Side-chain preferences of a minibinder against limonene-1,2-epoxide hydrolase

The binder covered a surface of limonene-1,2-epoxide hydrolase, from Mycobacteriales, formed by a helical stretch, two proline-containing loops and the C-terminal tail. This patch offered small and nonpolar side chains to pack against, exposed backbone for hydrogen bonding, and charged residues around its rim. No experiment informed this work: all structures and effects on binding were computational predictions.

Target sequence: MTSKIEQPRWASKDSAAGAASTPDEKIVLEFMDALTSNDAAKLIEYFAEDTMYQNMPLPPAYGRDAVEQTLAGLFTVMSIDAVETFHIGSSNGLVYTERVDVLRALPTGKSYNLSILGVFQLTEGKITGWRDYFDLREFEEAVDLPLRG

Starting sequence of the 71-residue minibinder: MSDEAIRLLAGFFIRAVPVVYRFAESEGERDRRLAEIRENLEPALEYLRRNPEDERLFFRFAREEYRRQRR

Modelled complex:
Amino acid sequence: MTSKIEQPRWASKDSAAGAASTPDEKIVLEFMDALTSNDAAKLIEYFAEDTMYQNMPLPPAYGRDAVEQTLAGLFTVMSIDAVETFHIGSSNGLVYTERVDVLRALPTGKSYNLSILGVFQLTEGKITGWRDYFDLREFEEAVDLPLRG
Amino acid sequence: MSDEAIRLLAGFFIRAVPVVYRFAESEGERDRRLAEIRENLEPALEYLRRNPEDERLFFRFAREEYRRQRR
């Protein structure tokens, strides 16, 4: 069962604000759709060899292998059940998303709609950088799952 | 992989187990959730088997986290 994500009051009423305007933005939205596969091996195909991924409250992963294992590690304890991107835009070679991920903690069965600002760098259609900014403590408390010890 | 990333991975697993016991409403639910976590850990274990240095660090960090929780 897929959770519905309520439209926040601050979301732009212009439907174009969540629609891709560039090839890189289109790739990022496709990647957002792929997140709900919860499959690190599938997700890593979007990444370059020289790349990085960081949930900003947690340590970074550098290189394709480390990124894949970071994603796999997250999927041992949580599921991404839905992703809704409300705003997407680009500046100076970076793609920005403002979105909500519906995350379910597997150990507790509790879900939380986590607001995320994402920053993506792409080169030749592959992700060379992905950083997500969000409130880790709020998530951990909502779902009763410590991620940072 | 970096030491920090390996420590985080080990921590996810070790910290999840007590949470399952705390929140499961039945023995059946507990067993199901533990099995799910164990199954989802398998790809990481396959990676670690292929990467002995990372594997040694993973289990070292897992033991450290386990001891920390019992203090």
């Amino acid at each position: 069962m897929t959770s519905k994500i309520e439209q926040p009051r601050w979301a732009s009423k212009d439907s174009a604000a969540g629609a891709a305007s560039t090839p890189d933005e289109k790739i990022v939205l496709e990647f957002m759709d792929a997140l709900t596969s919860n499959d690190a091996a599938k997700l890593i195909e979007y990444f370059a060899e020289d790349t990085m991924y960081q949930n900003m409250p947690l340590p970074p992963a550098y290189g394709r292998d480390a990124v894949e294992q970071t994603l796999a590690g997250l999927f041992t304890v949580m599921s991404i059940d839905a992703v809704e991107t409300f705003h997407i835009g680009s500046s100076n070679g970076l793609v920005y998303t403002e979105r909500v991920d519906v995350l379910r903690a597997l150990p507790t069965g509790k879900s939380y709609n986590l607001s995320i600002l994402g920053v993506f760098q792409l080169t030749e259609g592959k992700i060379t950088g992905w950083r997500d900014y969000f409130d880790l403590r709020e998530f951990e408390e909502a779902v009763d799952l410590p991620l940072r010890g | 992989m970096s030491d920090e990333a390996i420590r985080l991975l080990a921590g996810f697993f070790i910290r999840a187990v007590p949470v399952v016991y705390r929140f499961a409403e039945s023995e059946g639910e507990r067993d199901r959730r533990l099995a799910e976590i164990r199954e989802n850990l398998e790809p990481a274990l396959e990676y670690l088997r292929r990467n002995p240095e990372d594997e040694r660090l993973f289990f070292r960090f897992a033991r450290e986290e386990y001891r920390r929780q019992r203090r």

In the starting model, the binder's first helix ran from target P59, past G73 to V77, to P107 and the tail around L147. Its second helix lay along target Q69, T76 and L106 to T108. Each variant was compared with the parent sequence, meaning the best design up to that point. All mutations were in the binder.

The L8F variant underperformed the parent sequence in silico by a wide margin. L8, in the first helix, had rested against target L58 and P59, whereas the variant could not be placed reliably on the target. A broad, rigid ring may have been hard to accommodate beside that loop.

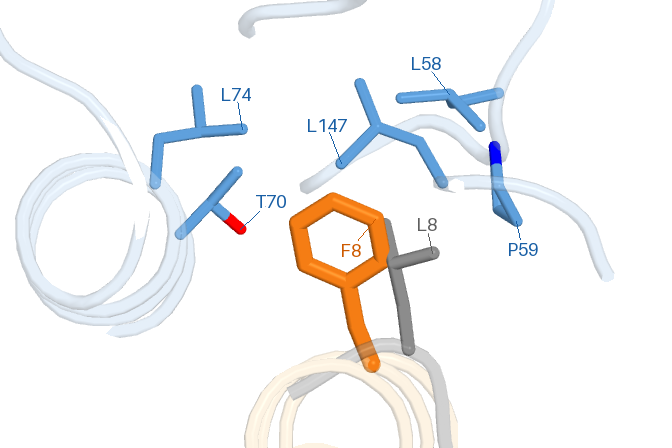
L8F near target L58, P59 and L74, with the old side chain in gray, the new one in orange and target residues in blue. Here and below, any dashes link polar atoms that lie close in one sampled model; the description keeps to bonds found in a majority of the models.

I37V, in the second helix, was expected to hurt binding severely. I37 had only grazed target T76 and P107, yet removing one methylene group left no dependable model of the complex. Such marginal contacts did not explain so large an effect.

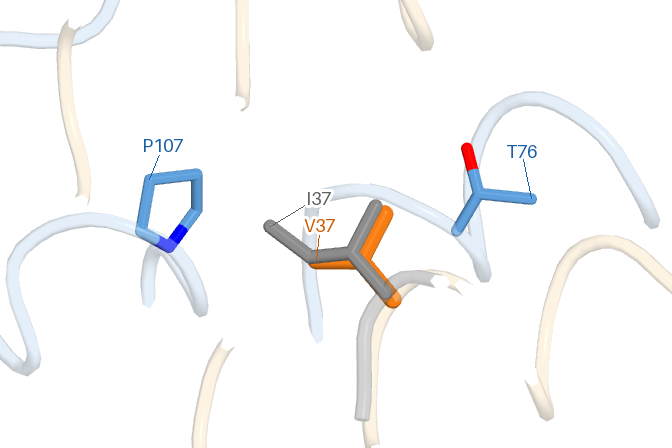
I37V beside target T76 and P107.

With D54Y, the design underperformed in silico. Neither the aspartate nor the tyrosine at this third-helix position touched the target consistently. Elsewhere, binder R33 gained a hydrogen bond to the backbone of target T108, and binder Y47 reached target D65, so the contacts gave no evident reason for the decline.

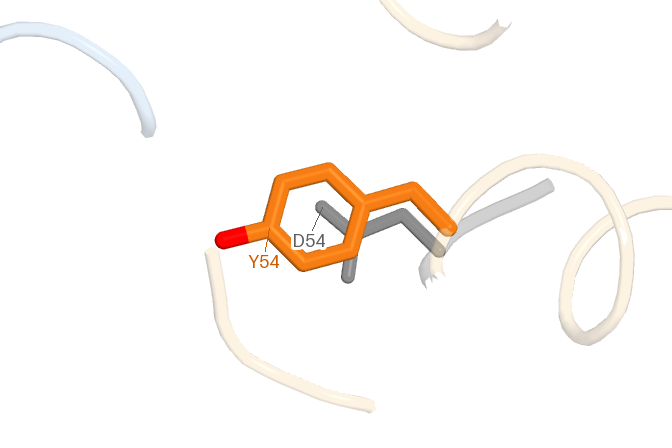
D54Y, with no target residue close enough to be drawn.

Replacing R33 with leucine (R33L) was expected to hurt greatly. From the second helix, the arginine had lain against target P107 and T108 and hydrogen-bonded to the P107 backbone. Leucine is shorter and its side chain cannot donate a hydrogen bond, which plausibly explained why the variant had no well-defined binding mode.

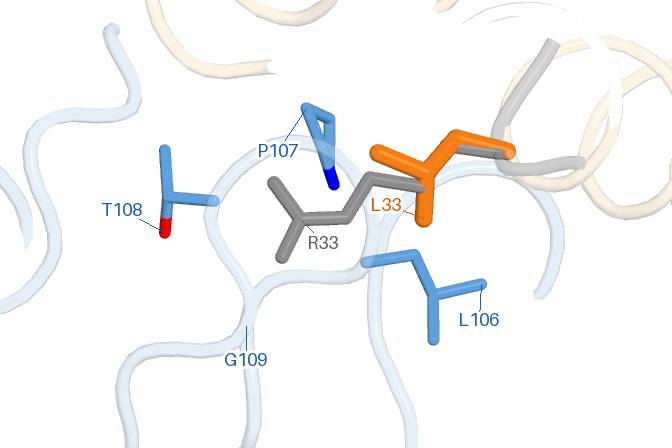
R33L at the target loop from L106 to G109.

The Y47L variant strongly outperformed the parent sequence in silico. Tyrosine at this second-helix position had contacted target Q69; leucine lay against both E68 and Q69 and formed a hydrogen bond to Q69 through its own backbone. Binder A44 also met target A72 and binder R33 bonded to the T108 backbone, although binder M1 left target A66. The smaller side chain may have let the two helices settle more closely together. Y47L was carried into the parent sequence.

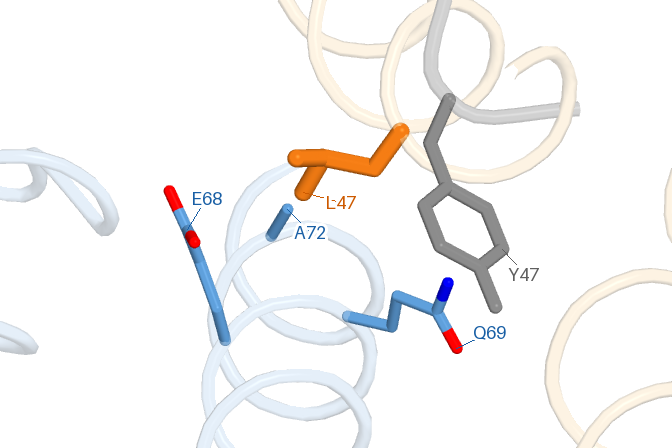
Y47L beside target E68, Q69 and A72.

On this new background, L8F was again expected to hurt considerably. This time phenylalanine was modelled against target L58 and P59, just as leucine had been. The contacts did not account for the penalty, although a poor fit of the larger side chain remained possible.

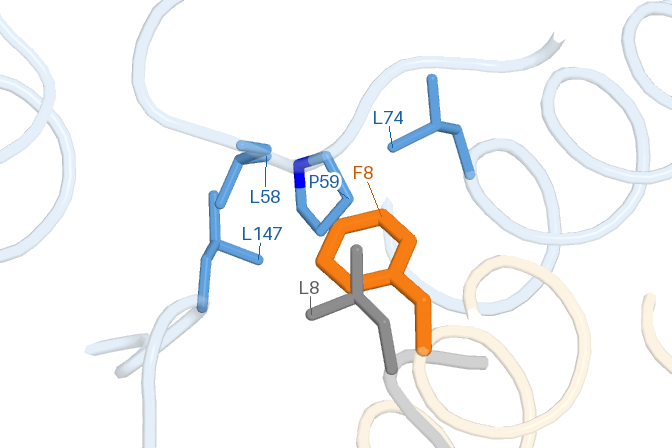
L8F with target L58, P59, L74 and L147.

F12L performed on a par with the parent sequence in silico. F12, in the first helix, had occupied a nonpolar site among target G73, L74, V77 and L147, of which leucine kept V77 and L147. Binder L8 lost target P59, while M1 regained A66. A smaller hydrophobic residue was apparently sufficient here, but it offered no advantage and was not retained.

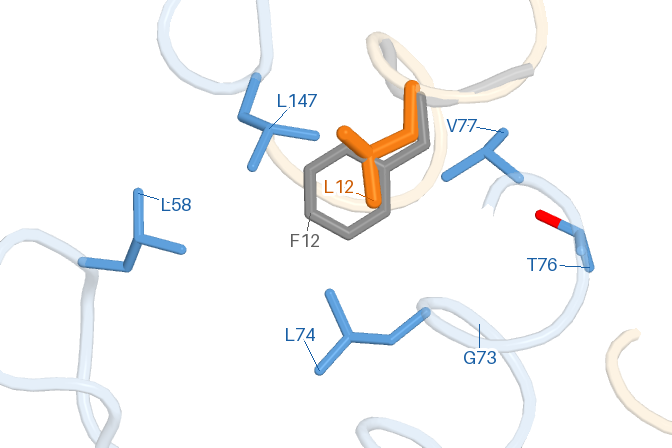
F12L among target G73, L74, V77 and L147.

A large loss in predicted binding was expected from N40V. The second-helix asparagine had hydrogen-bonded to the backbone of target F75 while touching F75 and T76, and the variant yielded no trustworthy complex. Valine lacks the amide for that bond, and its branching near the backbone suits a helix poorly; either could have contributed.

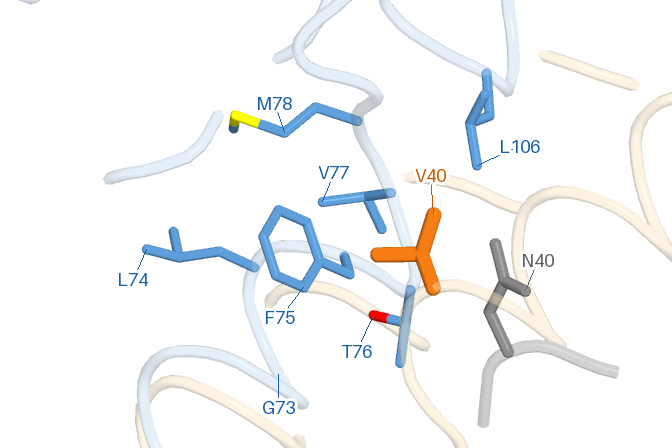
N40V, superimposed on the parent's pose, near target F75, T76 and L106.

The charge reversal R15E underperformed badly in silico. R15 had reached from the first helix to the target's tail, touching P146 and G149 and hydrogen-bonding to the backbone of P146 and L147. With glutamate, the binder's position became uncertain. Arginine donates hydrogen bonds to backbone carbonyls, whereas a carboxylate cannot, so the tail probably lost an anchor.

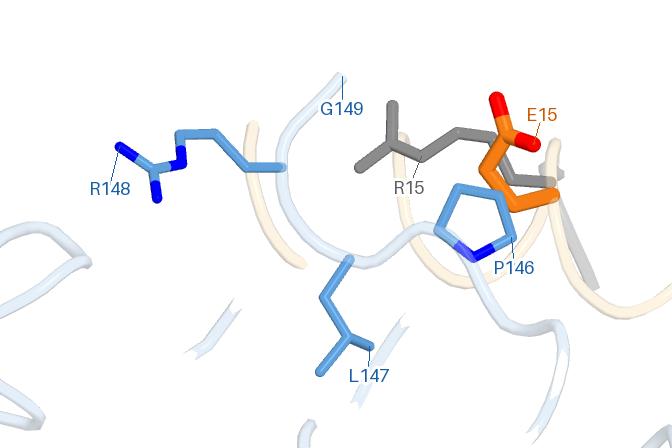
R15E, superimposed on the parent's pose, beside target residues P146 to G149.

Introduced together, L9V, A16G, I37L and N40E were expected to hurt substantially. In the parent sequence, L9 had touched target G73, A16 and I37 had flanked P107, and N40 had bonded to the F75 backbone. No credible complex emerged for the variant. Glycine tends to destabilize helices and glutamate cannot replace an amide donor, but no single mutation could be blamed.

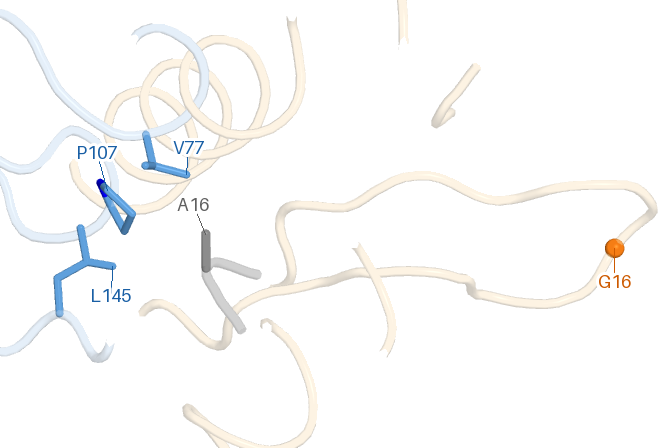
A16G, superimposed on the parent's pose, near target V77, P107 and L145.

The E36D variant underperformed in silico. E36, in the second helix, had leaned on target L106, whereas aspartate made no lasting contact. Binder R15 also stopped packing against target P146, though M1 recovered A66. Since the charge was unchanged, the extra methylene group of glutamate probably mattered for reaching the leucine.

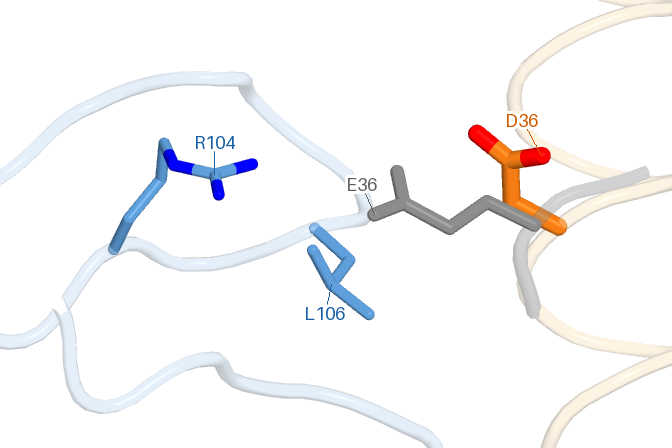
E36D near target R104 and L106.

E25K was expected neither to help nor to hurt appreciably. The position lay in a binder loop, and neither side chain engaged the target consistently, which fitted its indifference to a reversal of charge. The parent sequence kept E25.

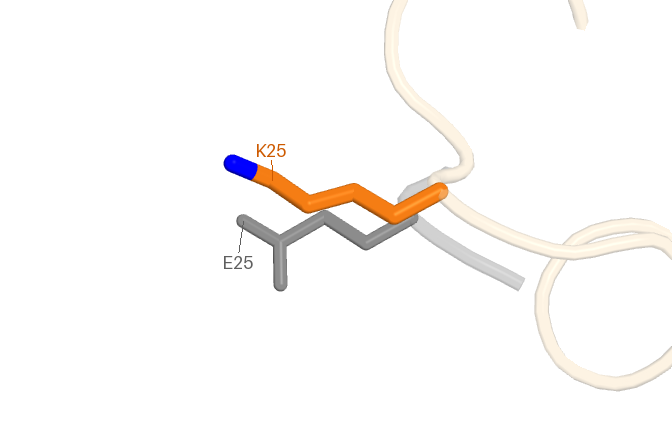
E25K, with no target residue near enough to be shown.

A variant combining M1Y, L9I, A16F and L47I underperformed by a large margin in silico. M1 had contacted target Q69, L9 had met G73, A16 had faced P107, and L47 had lain along E68 and Q69. After these changes, the binder had no reliable placement. A ring in place of the small alanine might have crowded P107, but the mutations were not separated.

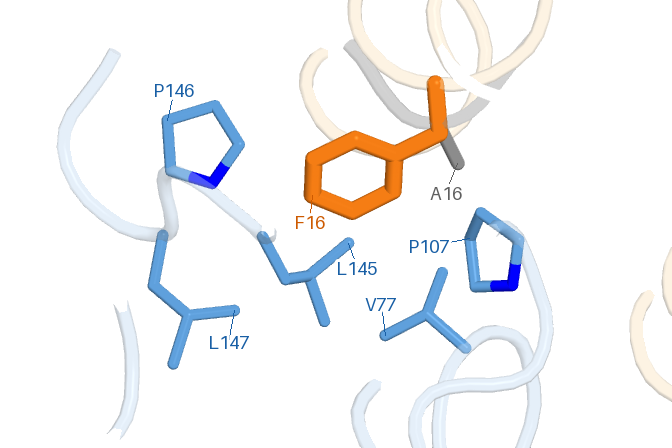
A16F among target V77, P107 and L145 to L147.

F23L was expected to hurt markedly. F23, late in the first helix, had spanned target T108, K110 and D144; leucine retained T108 and D144 but missed K110. This modest change at the rim did not by itself explain the size of the penalty.

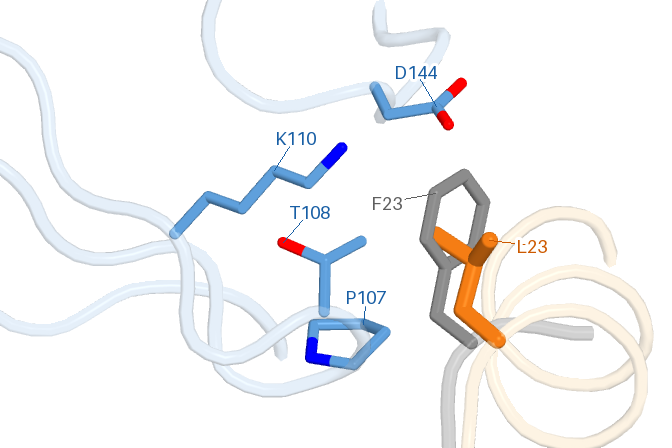
F23L beside target T108, K110 and D144.

With A44L, the variant outperformed the parent sequence in silico. Alanine in the second helix had reached only target A72, whereas leucine extended across Q69, A72 and T76, on successive turns of the target helix. Binder M1 also returned to target A66. The larger nonpolar side chain probably filled space left open between the helices, and A44L joined Y47L in the parent sequence.

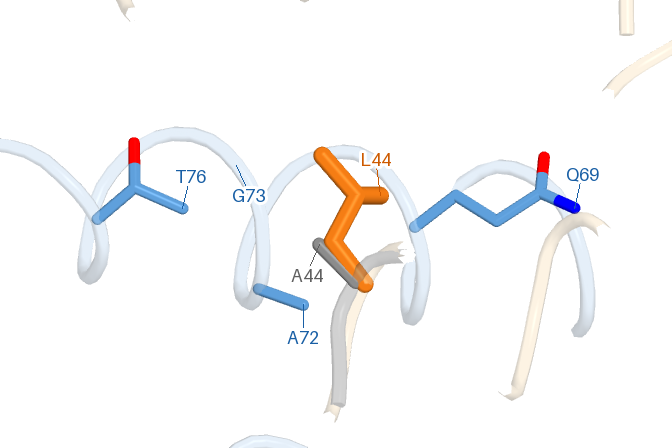
A44L against target Q69, A72, G73 and T76.

L8F, applied to the parent sequence now carrying both leucines, once more underperformed heavily in silico. Leucine had touched target L58 and P59, but phenylalanine traded L58 for R148. Binder E4 lost target P59, and binder R33 no longer packed against P107. The repeated penalty suggested that the ring did not fit well here, whatever the background.

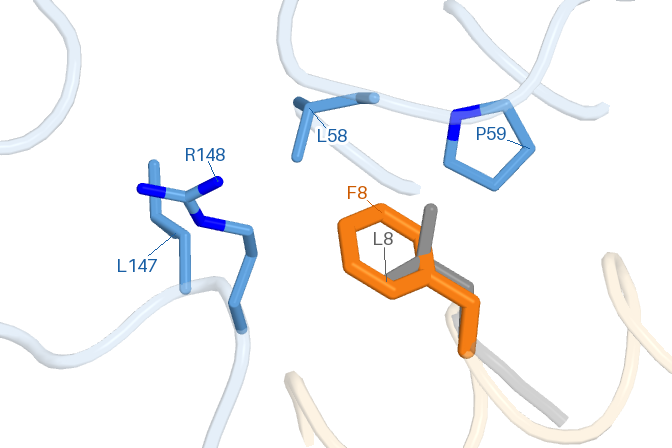
L8F among target L58, P59, L147 and R148.

The combination of L8S, F23V, I37V and L41A was expected to help. All four side chains became smaller. S8 kept target P59 but not L58, V23 kept T108 but not K110 or D144, V37 drew back from P107 to a marginal contact, and A41 still met T76. Elsewhere, binder F13 reached target T76, V19 reached P146, and R22 formed a salt bridge with D144. Binder F12 lost target G73, R33 lost its packing on P107, and the salt bridge between binder R50 and target D65 disappeared.

Reduced bulk may have allowed the binder to reseat itself, but no mutation could be credited individually. I37V alone had been strongly unfavorable in the starting sequence, as had shrinking F23 to leucine later, so the effects at these positions appeared to depend on context. All four mutations were retained.

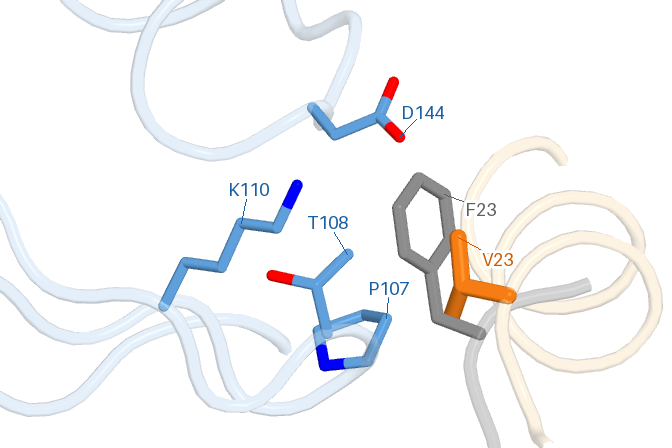
F23V near target P107, T108, K110 and D144.

The N40I variant underperformed dramatically in silico. N40 had still been hydrogen-bonded to the backbone of target F75, while touching T76 and L106, and with isoleucine no convincing complex was obtained. As with valine, a branched nonpolar residue was apparently no substitute for the amide.

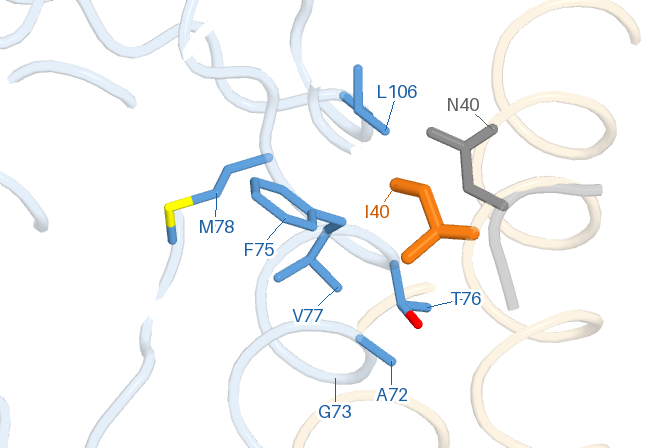
N40I, superimposed on the parent's pose, near target F75, T76 and L106.

The best design overall carried L8S, F23V, I37V, L41A, A44L and Y47L. It far outperformed the starting sequence in silico, and its interface was predicted with confidence.

Final sequence: MSDEAIRSLAGFFIRAVPVVYRVAESEGERDRRLAEVRENAEPLLELLRRNPEDERLFFRFAREEYRRQRR

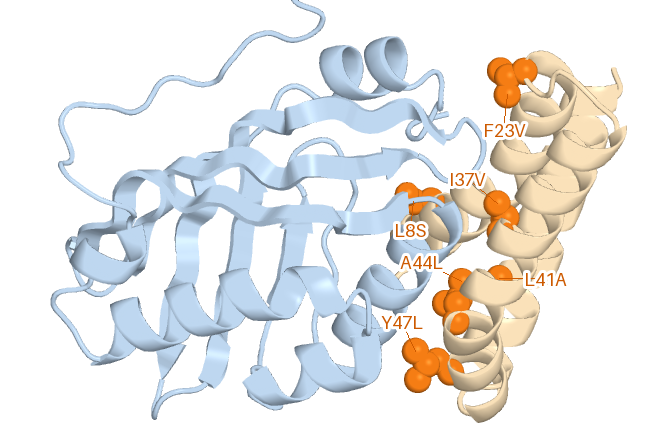
The final complex, with the target in pale blue, the binder in pale orange and side chains that differ from the start as orange spheres.

The predictions favored a binder that anchored itself to exposed target backbone with hydrogen-bond donors: R15 to L147 in the tail, R33 to the P107 and T108 loop, and N40 to F75. Every variant that replaced one of these donors with a nonpolar or acidic residue was expected to bind far worse. Along the target helix from E68 to T76, the models preferred leucine at binder positions 44 and 47, offering more reach than alanine at the former and less bulk than tyrosine at the latter. Position 12 accepted either phenylalanine or leucine against target V77 and L147, and position 36 favored glutamate over the shorter aspartate beside target L106.

Binder A16, V19 and V20 covered target P107, although their individual requirements were not isolated. The smaller residues at positions 8, 23, 37 and 41 were supported only as a set, in a design where binder R22 paired with target D144. Beyond preserving the three donors, the predictions argued for avoiding phenylalanine at position 8 and tyrosine at position 54, and against making F23L or I37V in isolation.